The target is a DUF2493 domain-containing protein.

Target sequence: MRILICAGRHYADTKKSRQVLDAYHRLRPVQVLIHGGNQFLGSDIEEWAREIGIDVVRYPPNWQRHGKQAERQRNHFMLTDSHPDVVIALPGGDDTSELVCQARASGISVLTVEN

Starting minibinder sequence: STAEEVEAELRRLYPSLLGVLREVVREKGEGLSVREYAREIEERLREDPSESVRAQARNFLHSLRN

A model of the two together, with the target as the first chain:
Amino acid sequence: MRILICAGRHYADTKKSRQVLDAYHRLRPVQVLIHGGNQFLGSDIEEWAREIGIDVVRYPPNWQRHGKQAERQRNHFMLTDSHPDVVIALPGGDDTSELVCQARASGISVLTVEN
Amino acid sequence: STAEEVEAELRRLYPSLLGVLREVVREKGEGLSVREYAREIEERLREDPSESVRAQARNFLHSLRN
């Protein structure tokens, strides 16, 4: 499975995120973890992937070149370029809502995680 | 210079690509545009066995559109 993880910029529950990732991997073995690289959790989920031998693909926004449009432009390219099988949305509210909306509009399954 | 600008941007976003930039500068010189350097990097990495490396090169090139 190719999974795309998104979360609010300040979402910091590394225990919950690892629990979700472990549970999903057990159910459907993950081969590729995709993320935007601008979340607080980014280093911990990359460490999780490294511990179990999963490839990590990062799509950081280019704030310097795109300013306030950087995340929207990154989200569009990330969804089309990375070919995720599922988006796993950790709590994020407005921070994740556009990515989730775009994923659903493109026919990509979204798993929403509640606190 | 443009090579220094690309180096600074890669160090910020994709530091693992810095080695390829150095190869491009060595082979093509220091006179390319930023987008031309990004294109050269992407072309050299298109068949890299790492999906992460290929995606970094594509995302960097995509981020430079005018």

Every structure here is a computed model of binder and target, and every outcome is a prediction drawn from such models rather than a measurement.

The first round makes the change Arg58Val, giving a binder that is likely far looser than the parent sequence, meaning the best design so far. Arg58, on the binder's fourth helix, lies against target Asp81 and forms a salt bridge with it. Valine is short and uncharged, and the variant has no reliable modeled pose. Losing the charge pair is a plausible cause, and Arg58 stays.

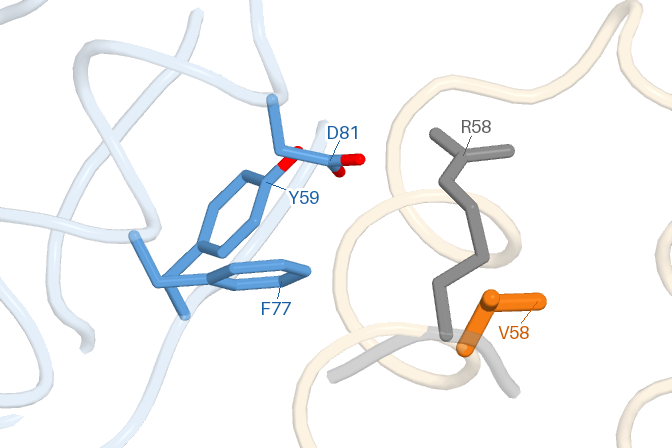
Arg58Val is laid onto the parent's pose near target Tyr59, Phe77 and Asp81, with the old side chain gray, the new one orange and target residues blue. Each close-up shows one of several predicted models, with close polar atoms joined by dashes; a bond that most other predictions lack is treated as absent in the text.

The next round evaluates Leu13Glu, and this binder is predicted to bind more weakly than the parent sequence. Leu13, on the first helix, rests against target Pro60 and Asn62, whereas glutamate only grazes Pro60 and Pro61. The proline rings of this target loop probably suit a nonpolar neighbor better than a carboxylate, which prefers water. Leucine is kept.

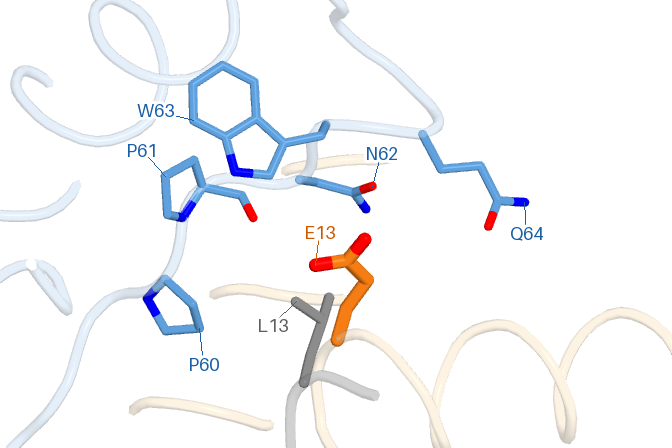
Leu13Glu is shown beside target Pro60, Pro61, Asn62, Trp63 and Gln64.

Screened together, Arg12Ser and Glu51Val are predicted to weaken binding. On the first helix, Arg12 hydrogen-bonds to target Gln64, while serine finds no lasting partner. On the fourth, Glu51 forms a salt bridge with target Arg2 and leans on Val57, while valine only brushes target Asp55 and Val57. Either loss could explain the result, and neither change is kept.

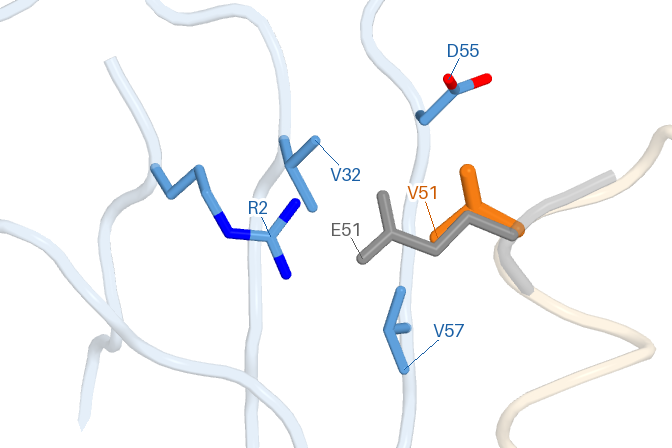
Glu51Val is shown with target Arg2, Val32, Asp55 and Val57.

Predicted binding after His62Asn is much weaker. The ring of His62, on the fourth helix, sits against Phe77 on a target helix. Asparagine retains some of histidine's hydrogen-bonding ability but has no aromatic face, which may be why the variant cannot be placed with confidence. Histidine stays.

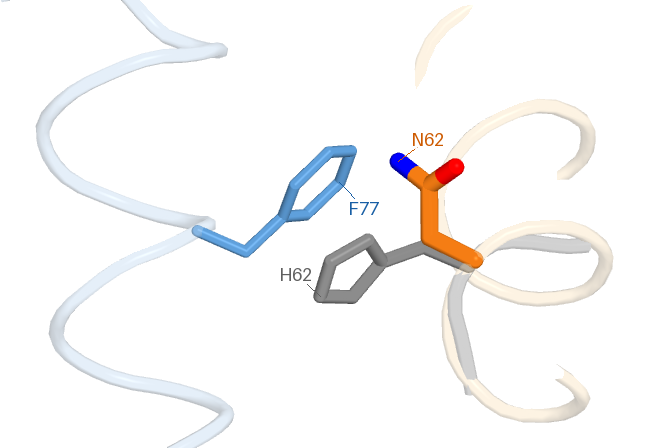
His62Asn is overlaid on the parent's pose next to target Phe77.

With Glu9Tyr, modeled binding moves downward relative to the parent sequence. Glu9, on the first helix, hydrogen-bonds to target Asn62 and forms a salt bridge with target Arg65. Tyrosine simply rests against Asn62, and binder Glu5 also loses its salt bridge to Arg65. Elsewhere, binder Arg58 gains contact with target Phe77, and binder Leu64 gains a backbone hydrogen bond to target Arg65. These apparently fail to make up for the lost polar contacts, and Glu9 remains.

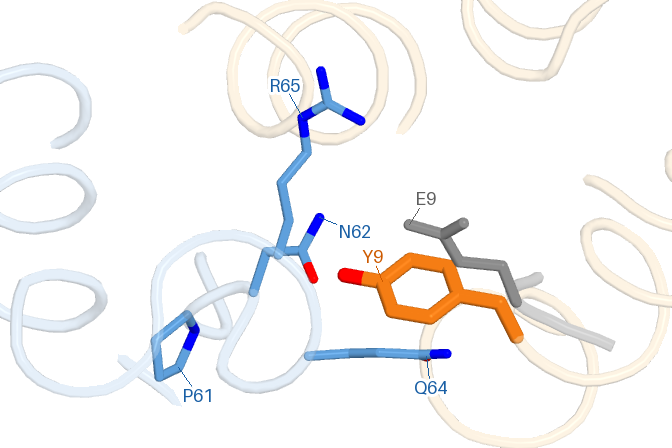
Glu9Tyr is shown with target Pro61, Asn62, Gln64 and Arg65.

Think of Arg12His with Arg58Phe as a large downgrade to predicted binding. The pair replaces the arginines that engage target Gln64 and Asp81, and no dependable pose emerges. Phenylalanine cannot form a salt bridge, so the result agrees with Arg58Val, although the change at binder position 12 may contribute. Both arginines are retained.

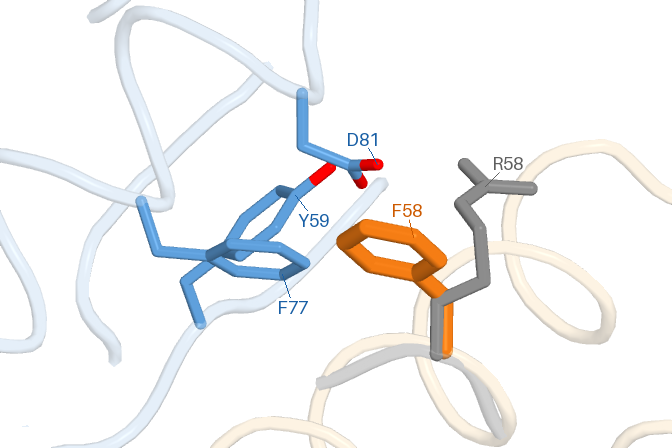
Arg58Phe is laid onto the parent's pose near target Tyr59, Phe77 and Asp81.

Combining Tyr14His and Leu64Ala gives a binder that is likely far tighter than the parent sequence. In a binder loop, His14 lies against target Pro60 just as tyrosine does. On the fourth helix, Ala64 gives up leucine's contact with target Arg65. Also lost are binder Glu5's salt bridge to target Arg65, binder Asn59's contact with target Tyr59, and binder Ser63's hydrogen bond to target Asn62. The contacts do not explain the gain, and neither change can be credited alone. Both enter the new parent sequence.

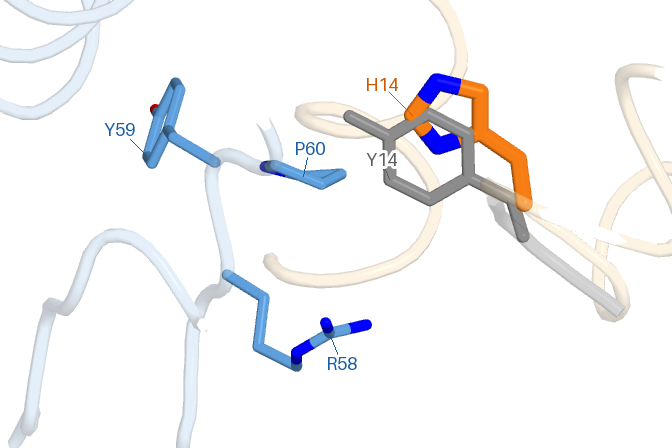
Tyr14His is shown beside target Arg58, Tyr59 and Pro60.

The following round evaluates His62Leu with Arg65Thr, and this binder is expected to bind more weakly than its new parent. Leu62 still meets target Phe77, while binder position 65, also on the fourth helix, has no steady contact as either residue. Binder Glu5 regains its salt bridge and binder Glu51 no longer sits near the like charge of target Asp55, so the contacts offer no clear reason for the drop. Phe77 may prefer a ring as its neighbor, but the paired changes leave that uncertain. Neither is carried forward.

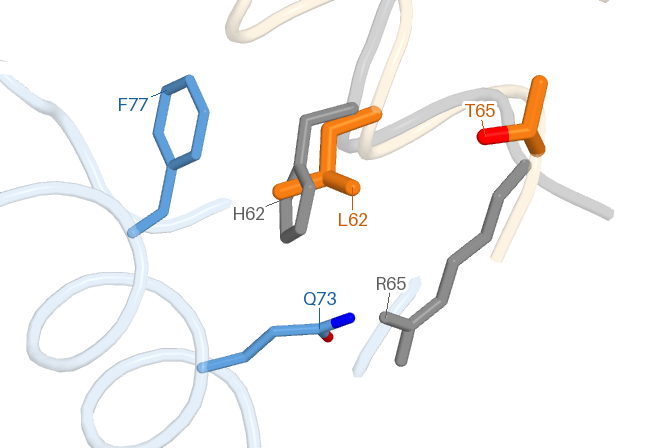
His62Leu and Arg65Thr are shown with target Gln73 and Phe77.

In the computed comparison, Glu9Phe is predicted to weaken binding greatly. In this parent, Glu9 hydrogen-bonds to target Asn62 and lies along target Arg65, pairing with its charge. Phenylalanine can supply neither polar interaction, which probably explains why the variant has no trustworthy pose. Glutamate stays.

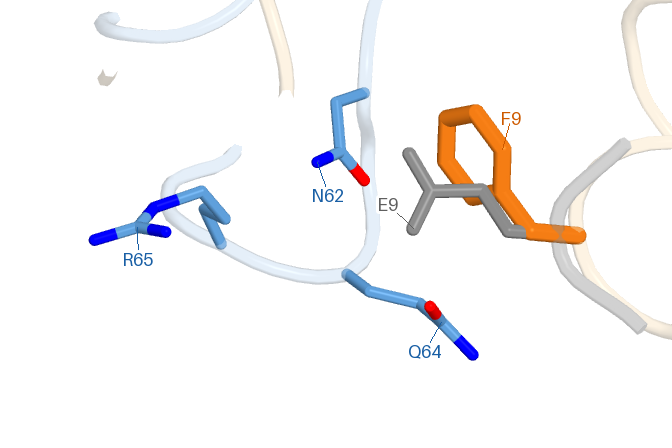
Glu9Phe is shown with target Asn62, Gln64 and Arg65.

Predicted binding after Leu13His and Ala55Thr is far weaker. Leu13 covers target Pro60 and Asn62, and Ala55, on the fourth helix, lightly touches target Val57, Tyr59 and Asp81. The variant's placement is uncertain. Histidine may be too polar for the proline surface, as glutamate seems to be, or branched threonine may crowd its neighbors. Both changes are set aside.

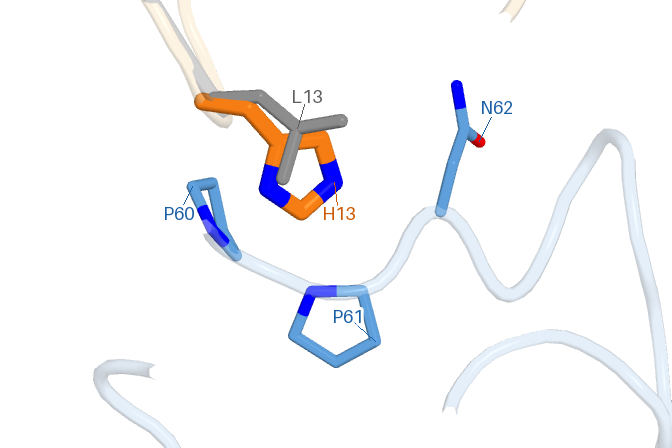
Leu13His is overlaid on the parent's pose beside target Pro60, Pro61 and Asn62.

With Ala55Gly and Asn59Glu, modeled binding moves sharply downward. In the parent, Ala55 makes only glancing contacts and Asn59, a helical turn away, rests on target Phe77. The variant yields no convincing pose. Glycine tends to destabilize helices, and glutamate would bring a negative charge to an aromatic surface, so either could be responsible. The parent sequence stands.

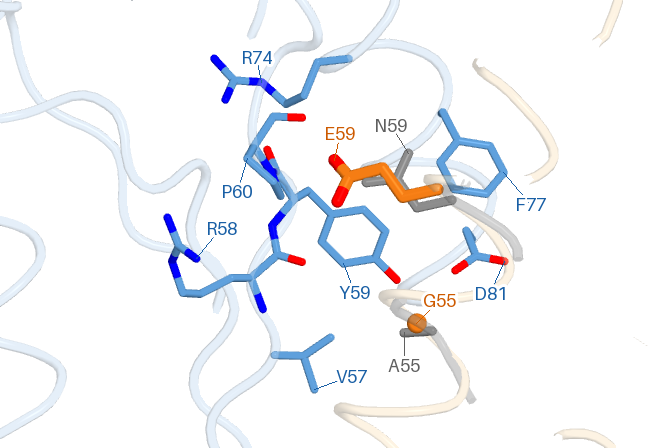
Asn59Glu and Ala55Gly are laid onto the parent's pose near target Val57, Tyr59, Arg74, Phe77 and Asp81.

Think of Glu9Met with Arg58Trp as a steep downgrade to predicted binding. These changes remove the charges that pair with target Arg65 and Asp81, and the complex cannot be modeled reliably. Their separate effects are unknown, but nonpolar bulk appears to be a poor substitute for the salt bridges. Neither is kept.

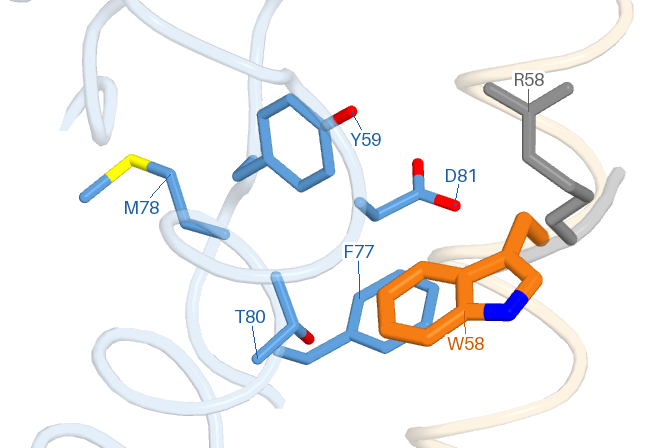
Arg58Trp is overlaid on the parent's pose among target Tyr59, Phe77, Met78, Thr80 and Asp81.

Arg58Tyr, made alone, gives a binder that is likely far looser than the parent sequence. Tyrosine can donate a hydrogen bond but cannot match arginine's charge pairing with target Asp81, and again no reliable pose results. Every replacement tried here removes the positive charge, which suggests that the charge matters. Arg58 remains.

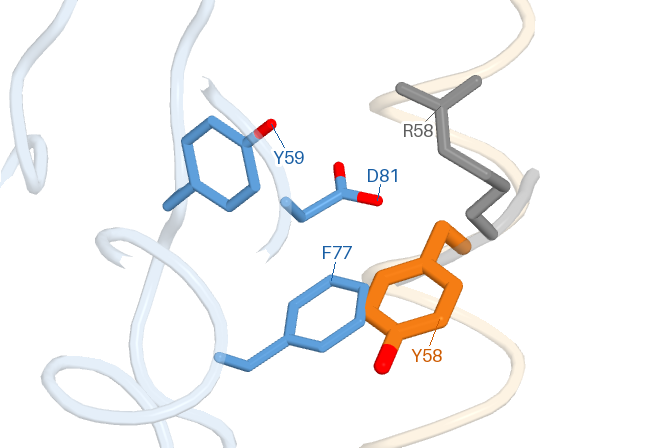
Arg58Tyr is laid onto the parent's pose beside target Tyr59, Phe77 and Asp81.

When Ser63Asp is evaluated, the binder is predicted to bind about as strongly as the parent sequence. Ser63, on the fourth helix, only skims target Asn62, Arg65 and His66. Aspartate hydrogen-bonds to Asn62 and His66 and sits against Asn62. The cost of drawing a carboxylate out of water may cancel the benefit of these added contacts. Serine is retained.

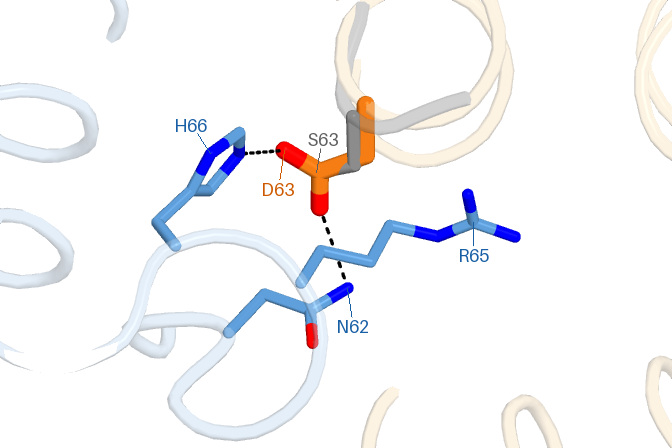
Ser63Asp is shown with target Asn62, Arg65 and His66.

Screened next, Glu9Leu is predicted to weaken binding substantially. Leucine makes only faint contact with target Asn62, Gln64 and Arg65, without glutamate's hydrogen bond or salt bridge. Since aliphatic and aromatic replacements both fall short, the missing carboxylate is the likeliest shared cause. Glu9 stays.

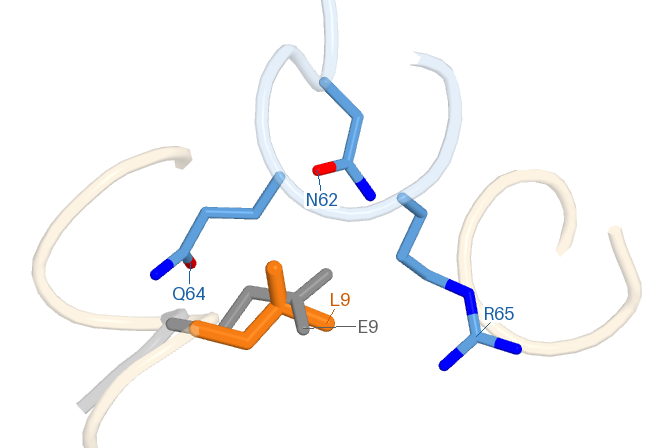
Glu9Leu is shown beside target Asn62, Gln64 and Arg65.

Predicted binding after Asn59Phe is stronger. In the parent sequence, binder Asn59 lies against target Phe77 alone, whereas phenylalanine reaches target Tyr59, Pro60, Arg74 and Phe77. Those rings and the hydrocarbon stretch of arginine plausibly form a nonpolar patch that a phenyl ring fills better than a small amide. The change is kept.

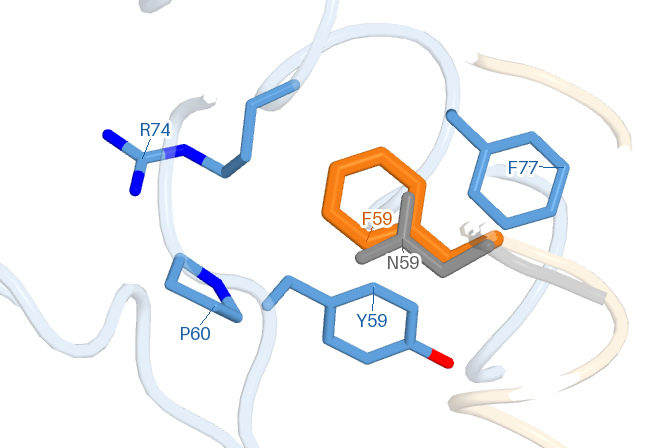
Asn59Phe is shown among target Tyr59, Pro60, Arg74 and Phe77.

The best design overall carries Tyr14His, Asn59Phe and Leu64Ala. Its interface is modeled with confidence, and it is predicted to bind far more strongly than the starting design.

Final sequence: STAEEVEAELRRLHPSLLGVLREVVREKGEGLSVREYAREIEERLREDPSESVRAQARFFLHSARN

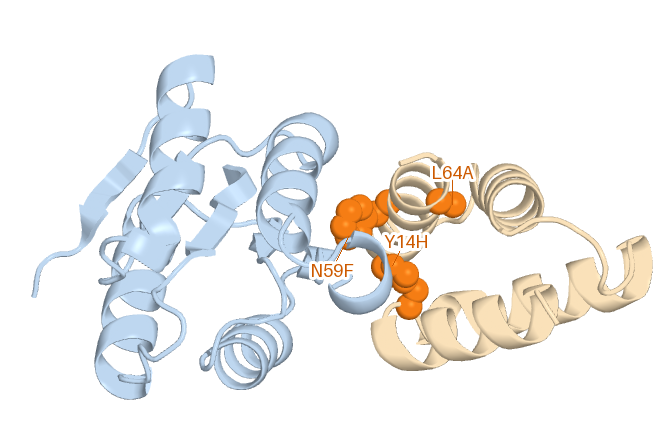
The whole final complex shows the target in pale blue and the binder in pale orange, with side chains that differ from the start as orange spheres.

For this target, the predictions favor a binder that combines charge pairs with nonpolar packing. Binder position 9 calls for glutamate, facing target Asn62 and Arg65, and position 58 for arginine, facing target Asp81. The packing comes from binder Leu13 on target Pro60, binder His62 on target Phe77, and binder Phe59 spanning both along with target Tyr59 and Arg74.

Binder His14 and Ala64 are favored as a pair, for reasons the contacts leave open. Binder Arg12 and Glu51, which meet target Gln64 and Arg2, also appear worth keeping, though neither is tested alone. Binder Ser52 hydrogen-bonds to the backbone of target Val56 but is never varied, and binder position 63 accepts serine or aspartate.

The predictions disfavor hydrophobic or aromatic replacements at binder positions 9 and 58, a negative charge at 13, and a small amide in place of the ring at 62. Replacing binder Ala55 with glycine or threonine, or placing glutamate at 59, also looks risky, although that evidence comes only from paired changes.